The starting design is a 124-residue nanobody, and its target is a plasmid stabilization system protein.

Target sequence: MDRYTVNTPQTIFDQIKSIKNYIQDVLLSPDAALKTSQLLLEGIKSLQTFPERGFDADEKVGRQISKQYKTFGIVIANRKYLLFYNINTEDKIVNVTHLLPVKSDYAKLFL

Starting nanobody: DVQLVESGGGLVHPGGSLRLSCAASGRTSSISVMGWFRQAPGKDREFVAAISWRGGSAYYADSVQGRFTISRDNDKNSVYLQMNSLKPEDTAVYYCAALEYGSAPDRADEYEYWGRGTQVTVSS

A model of the two together, with the target as the first chain:
């Protein structure tokens, strides 16, 4: 079974921290904040195996996200978030590109 | 509205082989993964194998790795499970399943569509 290197930009980790802090400090739910951040990190790590399982993200959002790469997506963290990525099969690298709430305004996000 | 119909089950001796088929119909264009699960009497459904619908990559449970092969035929909207070196512990009802928007292809609760199952019995 092939194992991929998951390349995750710092901006994605910053988003996870912001999500955690919002749940913890604004929603006053520290146990849920910790669980959500763990599930987000586990979702990213899961792309080490079988990353081709992802759905066609362009079809999901209704437009071409990248001119250069096919964008895949998975639903993570109790189906509340989308994780978008591309795959370099030759080098066995997954490049994470977006972390989005499932309830997002896709038309505005990809202009 | 995806319908899944399994076939190819039967009785076979230990060490034998069997090929299962799953025909998909309906709105198949939205499927991202097809999978096989199995359920022995008194047990929960257990993951067997999955295949990415468009790319053809395969993912196997450890217990069947090297003995089972999943494949697809997109012209027939079908997925196959070639089962070799069968053991009595492979005895189960085998279910075909389809997943549109999931993350964990080895978890039964991620799959939206299920077939009725086909019995596989491995016995002397």
């Amino acid at each position: 079974m092939d194992r991929y290197t998951v390349n995750t930009p710092q901006t994605i980790f910053d988003q996870i921290k912001s999500i955690k802090n919002y749940i913890q400090d604004v929603l006053l739910s520290p146990d849920a904040a910790l669980k959500t951040s763990q599930l987000l990190l586990e979702g990213i790590k899961s792309l080490q195996t079988f990353p081709e399982r992802g759905f066609d993200a362009d079809e999901k959002v209704g437009r071409q996200i990248s001119k250069q790469y096919k964008t895949f997506g998975i639903v993570i963290a109790n189906r509340k978030y989308l994780l978008f990525y591309n795959i370099n099969t030759e080098d066995k690298i997954v490049n994470v590109t977006h972390l989005l709430p499932v309830k997002s305004d896709y038309a505005k996000l990809f202009l | 509205d995806v319908q899944l119909v399994e076939s190819g089950g039967g009785l076979v001796h230990p060490g034998g082989s069997l090929r299962l088929s799953c025909a998909a119909s309906g709105r198949t264009s939205s499927i991202s993964v097809m999978g096989w699960f199995r359920q022995a009497p008194g047990k929960d459904r257990e993951f067997v194998a999955a295949i990415s619908w468009r790319g053809g990559s395969a993912y196997y449970a450890d217990s069947v790795q090297g003995r089972f092969t999943i494949s697809r035929d997109n012209d027939k909207n079908s997925v196959y499970l070639q089962m070799n070196s069968l053991k009595p512990e492979d005895t189960a009802v085998y279910y075909c399943a389809a997943l549109e928007y999931g993350s964990a292809p080895d978890r039964a609760d991620e799959y939206e569509y299920w077939g009725r199952g086909t019995q596989v019995t491995v016995s002397s």

Residues are numbered sequentially along each chain, without an antibody scheme. All three binding loops reach the target. In CDR1, S32 rests against target F55 and V33 against target R53. In CDR2, A50, S52 and Y59 gather around target F50, while S52 and S57 meet target E52 and Y59 reaches target M1. In CDR3, Y101 lies against target F55 and P105 against target F50 and R53. The backbones of binder Y101 and S103 hydrogen-bond to target R79 and R53, respectively.

Every structure here, and every gain or loss in binding, is a computational estimate rather than a measurement. Each candidate is built from, and compared with, the best design so far, called the parent.

If the binder takes on A50Y, its binding is predicted to be greatly impaired. The alanine's methyl group sits against target F50, and with tyrosine there is no reliably placed complex. A large ring probably cannot fit in that space.

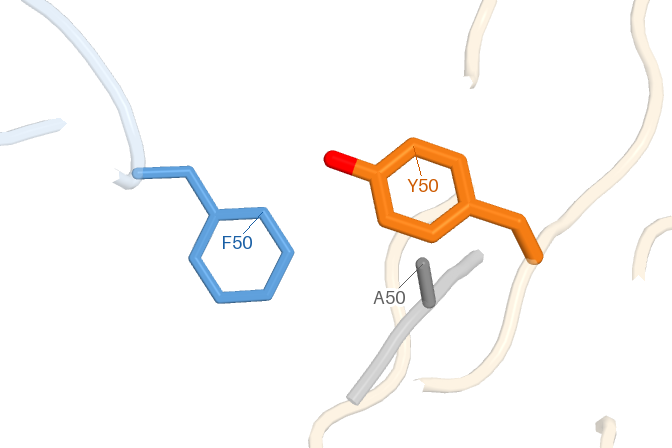
A50Y beside target F50, with the old side chain in gray, the new one in orange and the target's residues in blue. The close-ups each come from a single predicted structure, whose polar contacts are dashed; the text follows the consensus of the predictions, so the two can differ.

For S32I, the computed result is a loss of binding relative to the parent. Serine lies against target F55, whereas the isoleucine candidate has no dependable pose. A branched side chain may be too bulky here, even beside a hydrophobic ring.

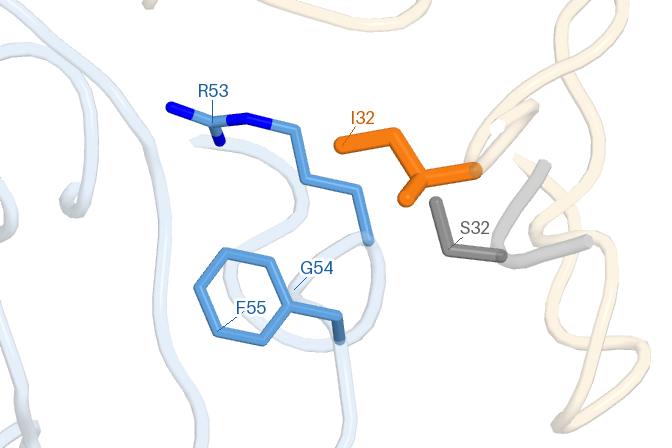
S32I with target R53, G54 and F55.

The candidate combining S32A, A50Y and A58T is expected to bind far less tightly than the parent. Binder S32 and A50 contact target F55 and F50, respectively, and A58 only grazes the latter. The new placement is uncertain. A50Y, already damaging alone, is the likely culprit, so this says little about its companions.

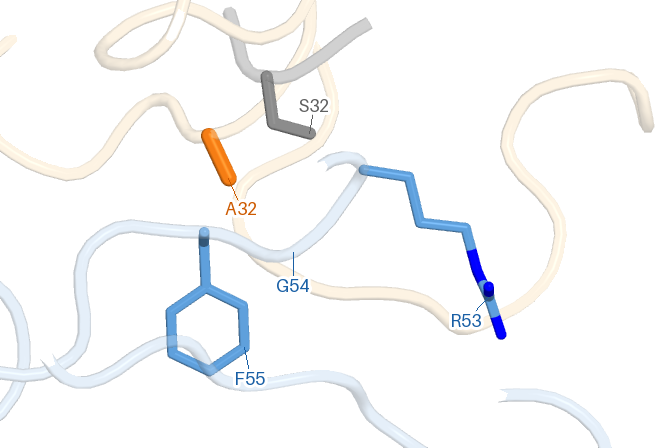
S32A with target R53, G54 and F55.

Let's talk about G102T, which is predicted to hurt binding. The glycine just brushes target I74, V75 and R79, and threonine leaves no trustworthy pose. Its branch close to the backbone may suit this part of the loop poorly.

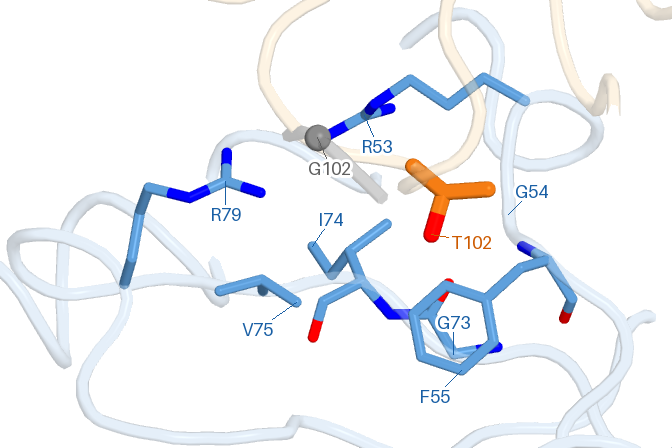
G102T laid onto the parent's pose, near target R53, F55, I74, V75 and R79.

With S52I and G102L together, modelled binding falls sharply. Binder S52 normally sits against target F50 and E52, and G102 skims the strand around target V75. Both substitutions add bulk and could crowd the interface, but there is no reliable complex to show which matters.

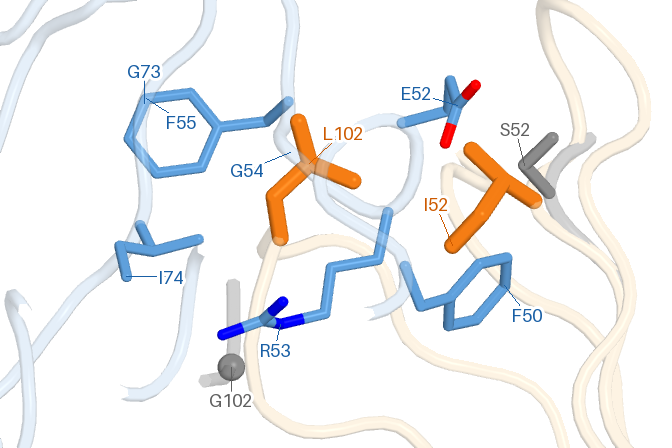
G102L and S52I laid onto the parent's pose, near target F50, E52, R53, F55 and I74.

For A58T, G102P and D106L, the prediction is a gain over the parent. Where glycine made only glancing contact, P102 presses against target R53 and F55 and forms a backbone-to-backbone hydrogen bond with target V75. Proline's ring may both fill space and steady the loop. L106 reaches target F50, where aspartate had no lasting contact, while T58 still only grazes that ring. Binder S103 gains contact with target V75, and P105 lets go of target F50 and R53. The credit cannot be divided from this candidate alone, and all three substitutions carry forward.

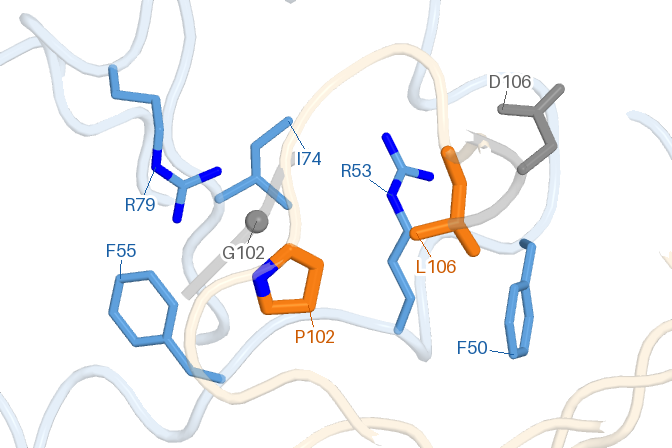
G102P and D106L with target F50, R53, F55, I74 and R79.

The S32D, I51V and L106F candidate is modelled to bind less tightly than its parent. D32 stays against target F55, position 51 remains marginal, and F106 touches target T49 as well as F50. Other contacts appear, though binder S52 loses target E52. Placing aspartate's charge against an aromatic ring may be costly, but the contacts do not settle the cause.

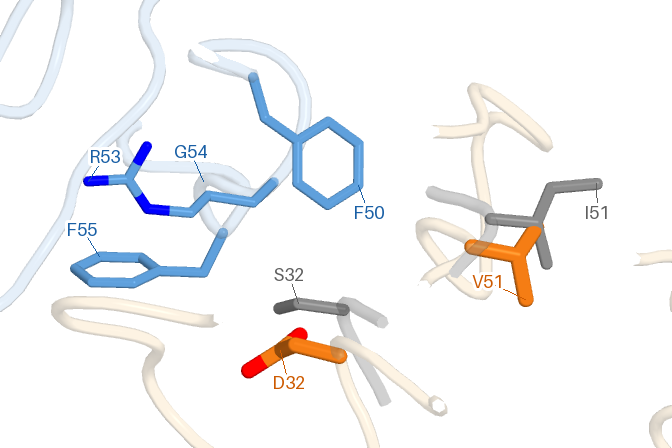
S32D and I51V with target F50, R53, G54 and F55.

Consider S52G, S57A and Y101F, which together are predicted to hurt binding badly. G52 nearly loses the serine's contacts with target F50 and E52, while A57 stays against the latter. F101 keeps target F55 and the backbone bond to target R79, but drops the contact with target K60 that tyrosine makes in the parent. Each substitution removes a hydroxyl, perhaps leaving a looser fit against this partly charged surface.

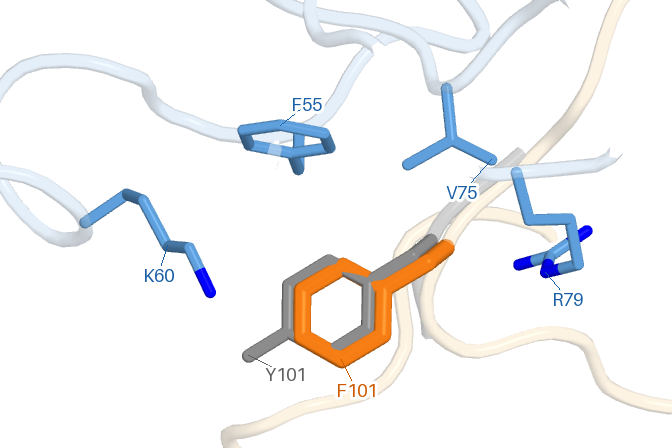
Y101F with target F55, K60, V75 and R79.

If the binder takes on L99D, its binding is expected to improve. Neither residue touches the target steadily in these models, so the effect may be indirect, through loop shape or longer-range charge attraction. Binder V33 gains target F50, Y59 gains target T49, and S103 hydrogen-bonds to the backbone of target V75, while L106 leaves target F50. L99D joins the parent.

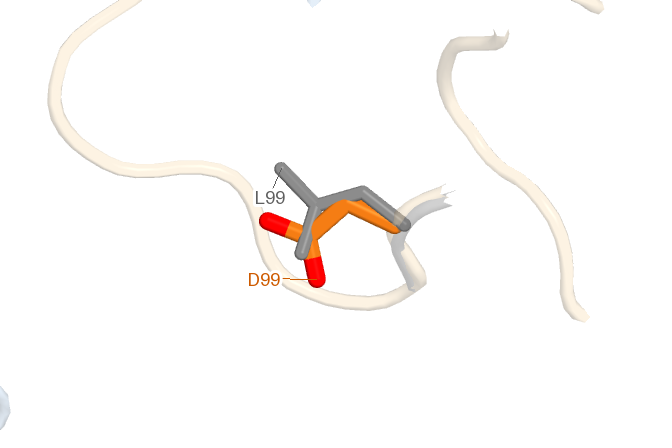
L99D, with no target residue close enough to be drawn.

For S57P, Y101R and P105Y, the computed result is a large loss of binding. P57 keeps the contact with target E52. Y105 trades proline's contacts in this parent, target T49, F50 and R53, for a hydrogen bond to target E42, and binder S103 loses its hold on target V75. R101 retains target F55 and adds target V75, but puts a positive charge close to target K60. That repulsion is a plausible cause, though it is not isolated.

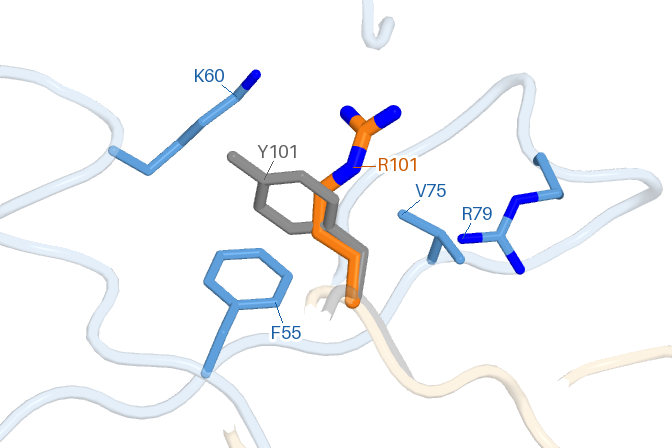
Y101R with target F55, K60, V75 and R79.

The E100K and P105Y candidate is predicted to bind more tightly than the parent. Y105 again exchanges proline's contacts for a hydrogen bond to target E42, which suits a long side chain with a hydroxyl tip. Position 100 only brushes target F55 with either charge. Binder L106 regains target F50, and S103 again loses target V75. Both substitutions are kept, and the result suggests that P105Y was not the previous candidate's main problem.

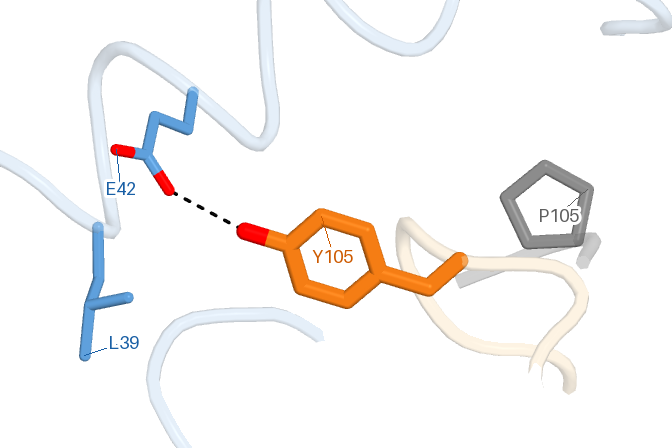
P105Y near target L39 and E42, with the old binder laid onto the new pose.

Now take P102G, which is predicted to hurt binding severely. Proline's contacts with target R53, F55 and V75 give way to a backbone hydrogen bond to target R53. New contacts form elsewhere, but neighbouring Y101 comes away from target F55 and K60. This lone reversal isolates the proline's value, and suggests that it also holds Y101 in place.

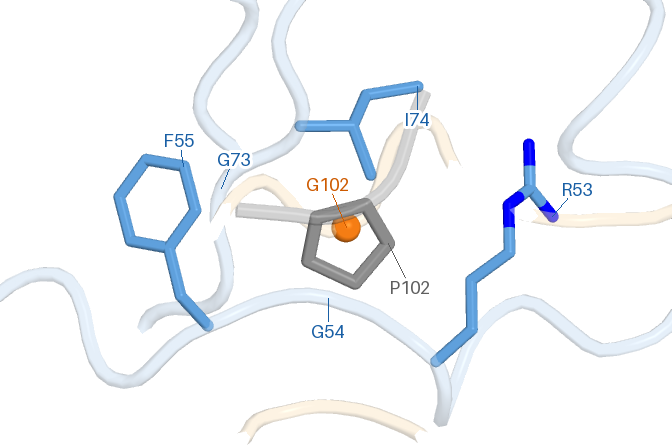
P102G with target R53, G54, F55, G73 and I74.

With S32A, V33L and Y111F, modelled binding is enhanced. A32 keeps target F55, L33 keeps target F50 and R53, and position 111 still has no lasting contact. Binder S52 and L106 both ease off target F50. The contacts do not explain the gain, although a more hydrophobic CDR1 could suit the two target rings. All three substitutions pass into the parent.

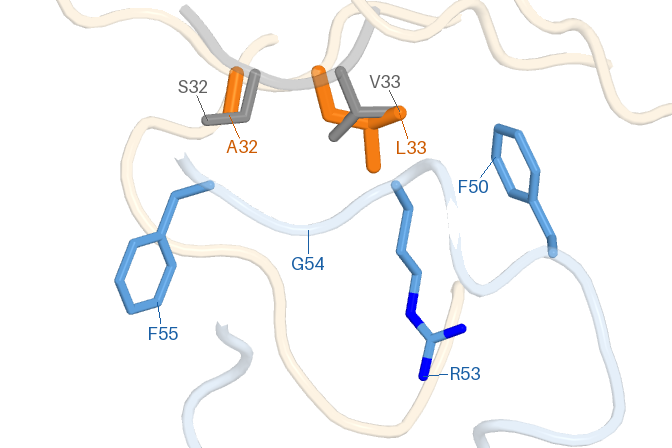
S32A and V33L with target F50, R53, G54 and F55.

For R54L with P102R, the prediction is a steep loss, and the complex cannot be placed reliably. In the parent, binder R54 forms a salt bridge with target E59, which leucine cannot make. Arginine at 102 replaces the proline with a long, positive side chain where target R53 lies close by. Either change could be responsible.

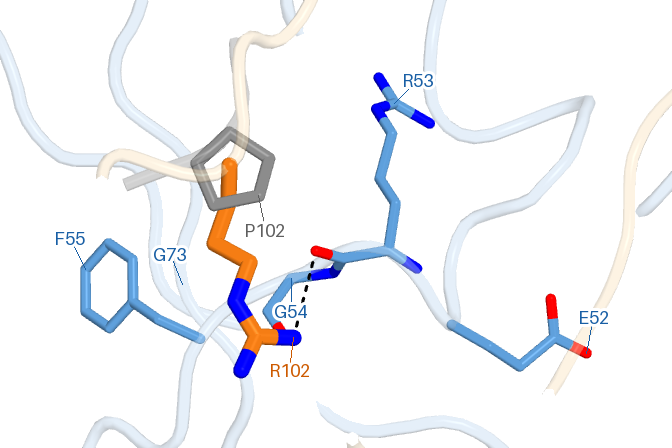
P102R with target E52, R53, G54, F55 and G73.

The P102G and Y105D candidate is expected to bind much less tightly than the parent. G102 merely skims the target, and D105 loses the hydrogen bond to target E42, an acid that aspartate would tend to repel. Target R79 also loses its backbone bond from binder Y101 and its salt bridge with binder E110. Removing the proline was already very costly, so the aspartate's share is unclear.

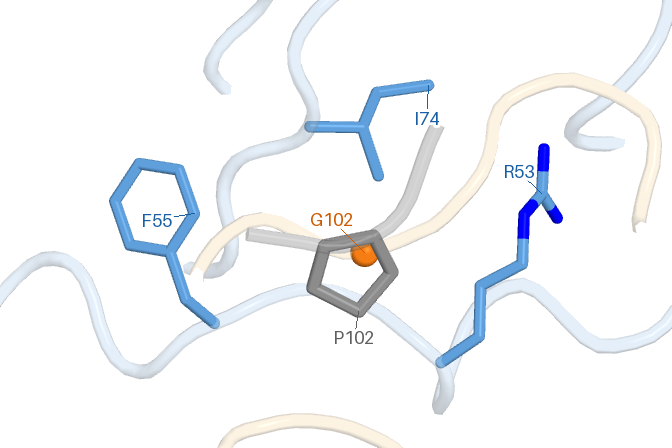
P102G with target R53, F55 and I74.

Let's look at S52Y with S103I, a pair predicted to weaken binding greatly. In the parent, S52 lightly touches target F50 and E52, and the S103 backbone bonds to target R53. No dependable pose emerges with the larger side chains, so crowding is only an inference.

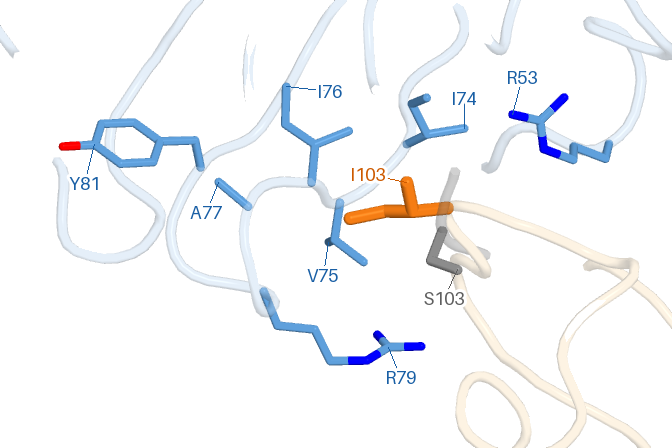
S103I laid onto the parent's pose, near target R53, I74, V75, I76 and R79.

If the binder takes on Y101I, S103W and E110W, computed binding is heavily impaired, and its placement becomes uncertain. Y101I removes the ring that meets target F55 and K60, S103W adds bulk where the backbone bonds to target R53, and E110W removes the charge paired with target R79. Any of these could contribute.

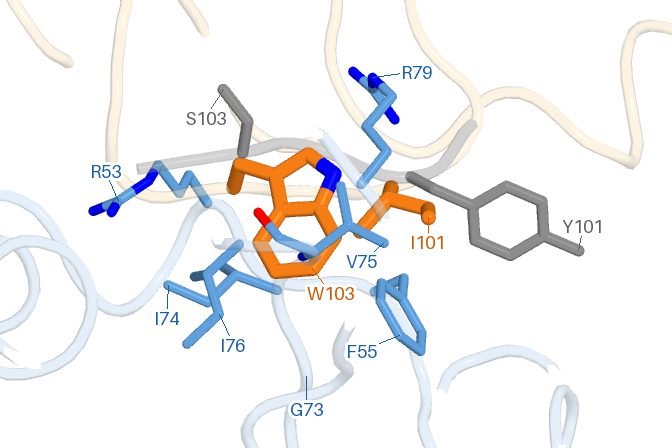
S103W and Y101I laid onto the parent's pose, near target R53, F55, V75 and R79.

The best design overall carries S32A, V33L, A58T, L99D, E100K, G102P, P105Y, D106L and Y111F. It is predicted to bind far better than the start, and its interface is modelled with confidence. In this complex, binder D99 forms a salt bridge with target R79, a contact absent when the substitution first appeared.

Final nanobody: DVQLVESGGGLVHPGGSLRLSCAASGRTSSIALMGWFRQAPGKDREFVAAISWRGGSTYYADSVQGRFTISRDNDKNSVYLQMNSLKPEDTAVYYCAADKYPSAYLRADEFEYWGRGTQVTVSS

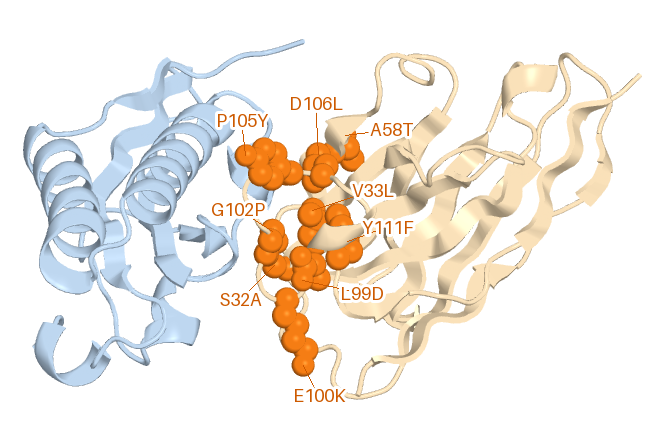
The whole final complex, with the target in pale blue, the binder in pale orange and the side chains that differ from the start as orange spheres.

The predictions favor a binder that fits closely over target F50, R53 and F55, with polar partners around that patch. The clearest preference is proline at binder position 102, lying against target R53 and F55 and bonding through its backbone to target V75. Binder positions 32 and 50 do best small, with alanine at both, while L33, Y59 and Y101 supply larger contact surfaces. Around them, the favored design pairs binder Y105 with target E42, binder R54 with target E59, and binder D99 and E110 with target R79, though most of these pairings are never tested alone.

The predictions argue against bulk at binder positions 32 and 50, and against giving up P102. Less directly, because the evidence comes from combined substitutions, they favor keeping serine at 52 and 103, preserving the salt bridges, and avoiding like charges beside target K60 and E42.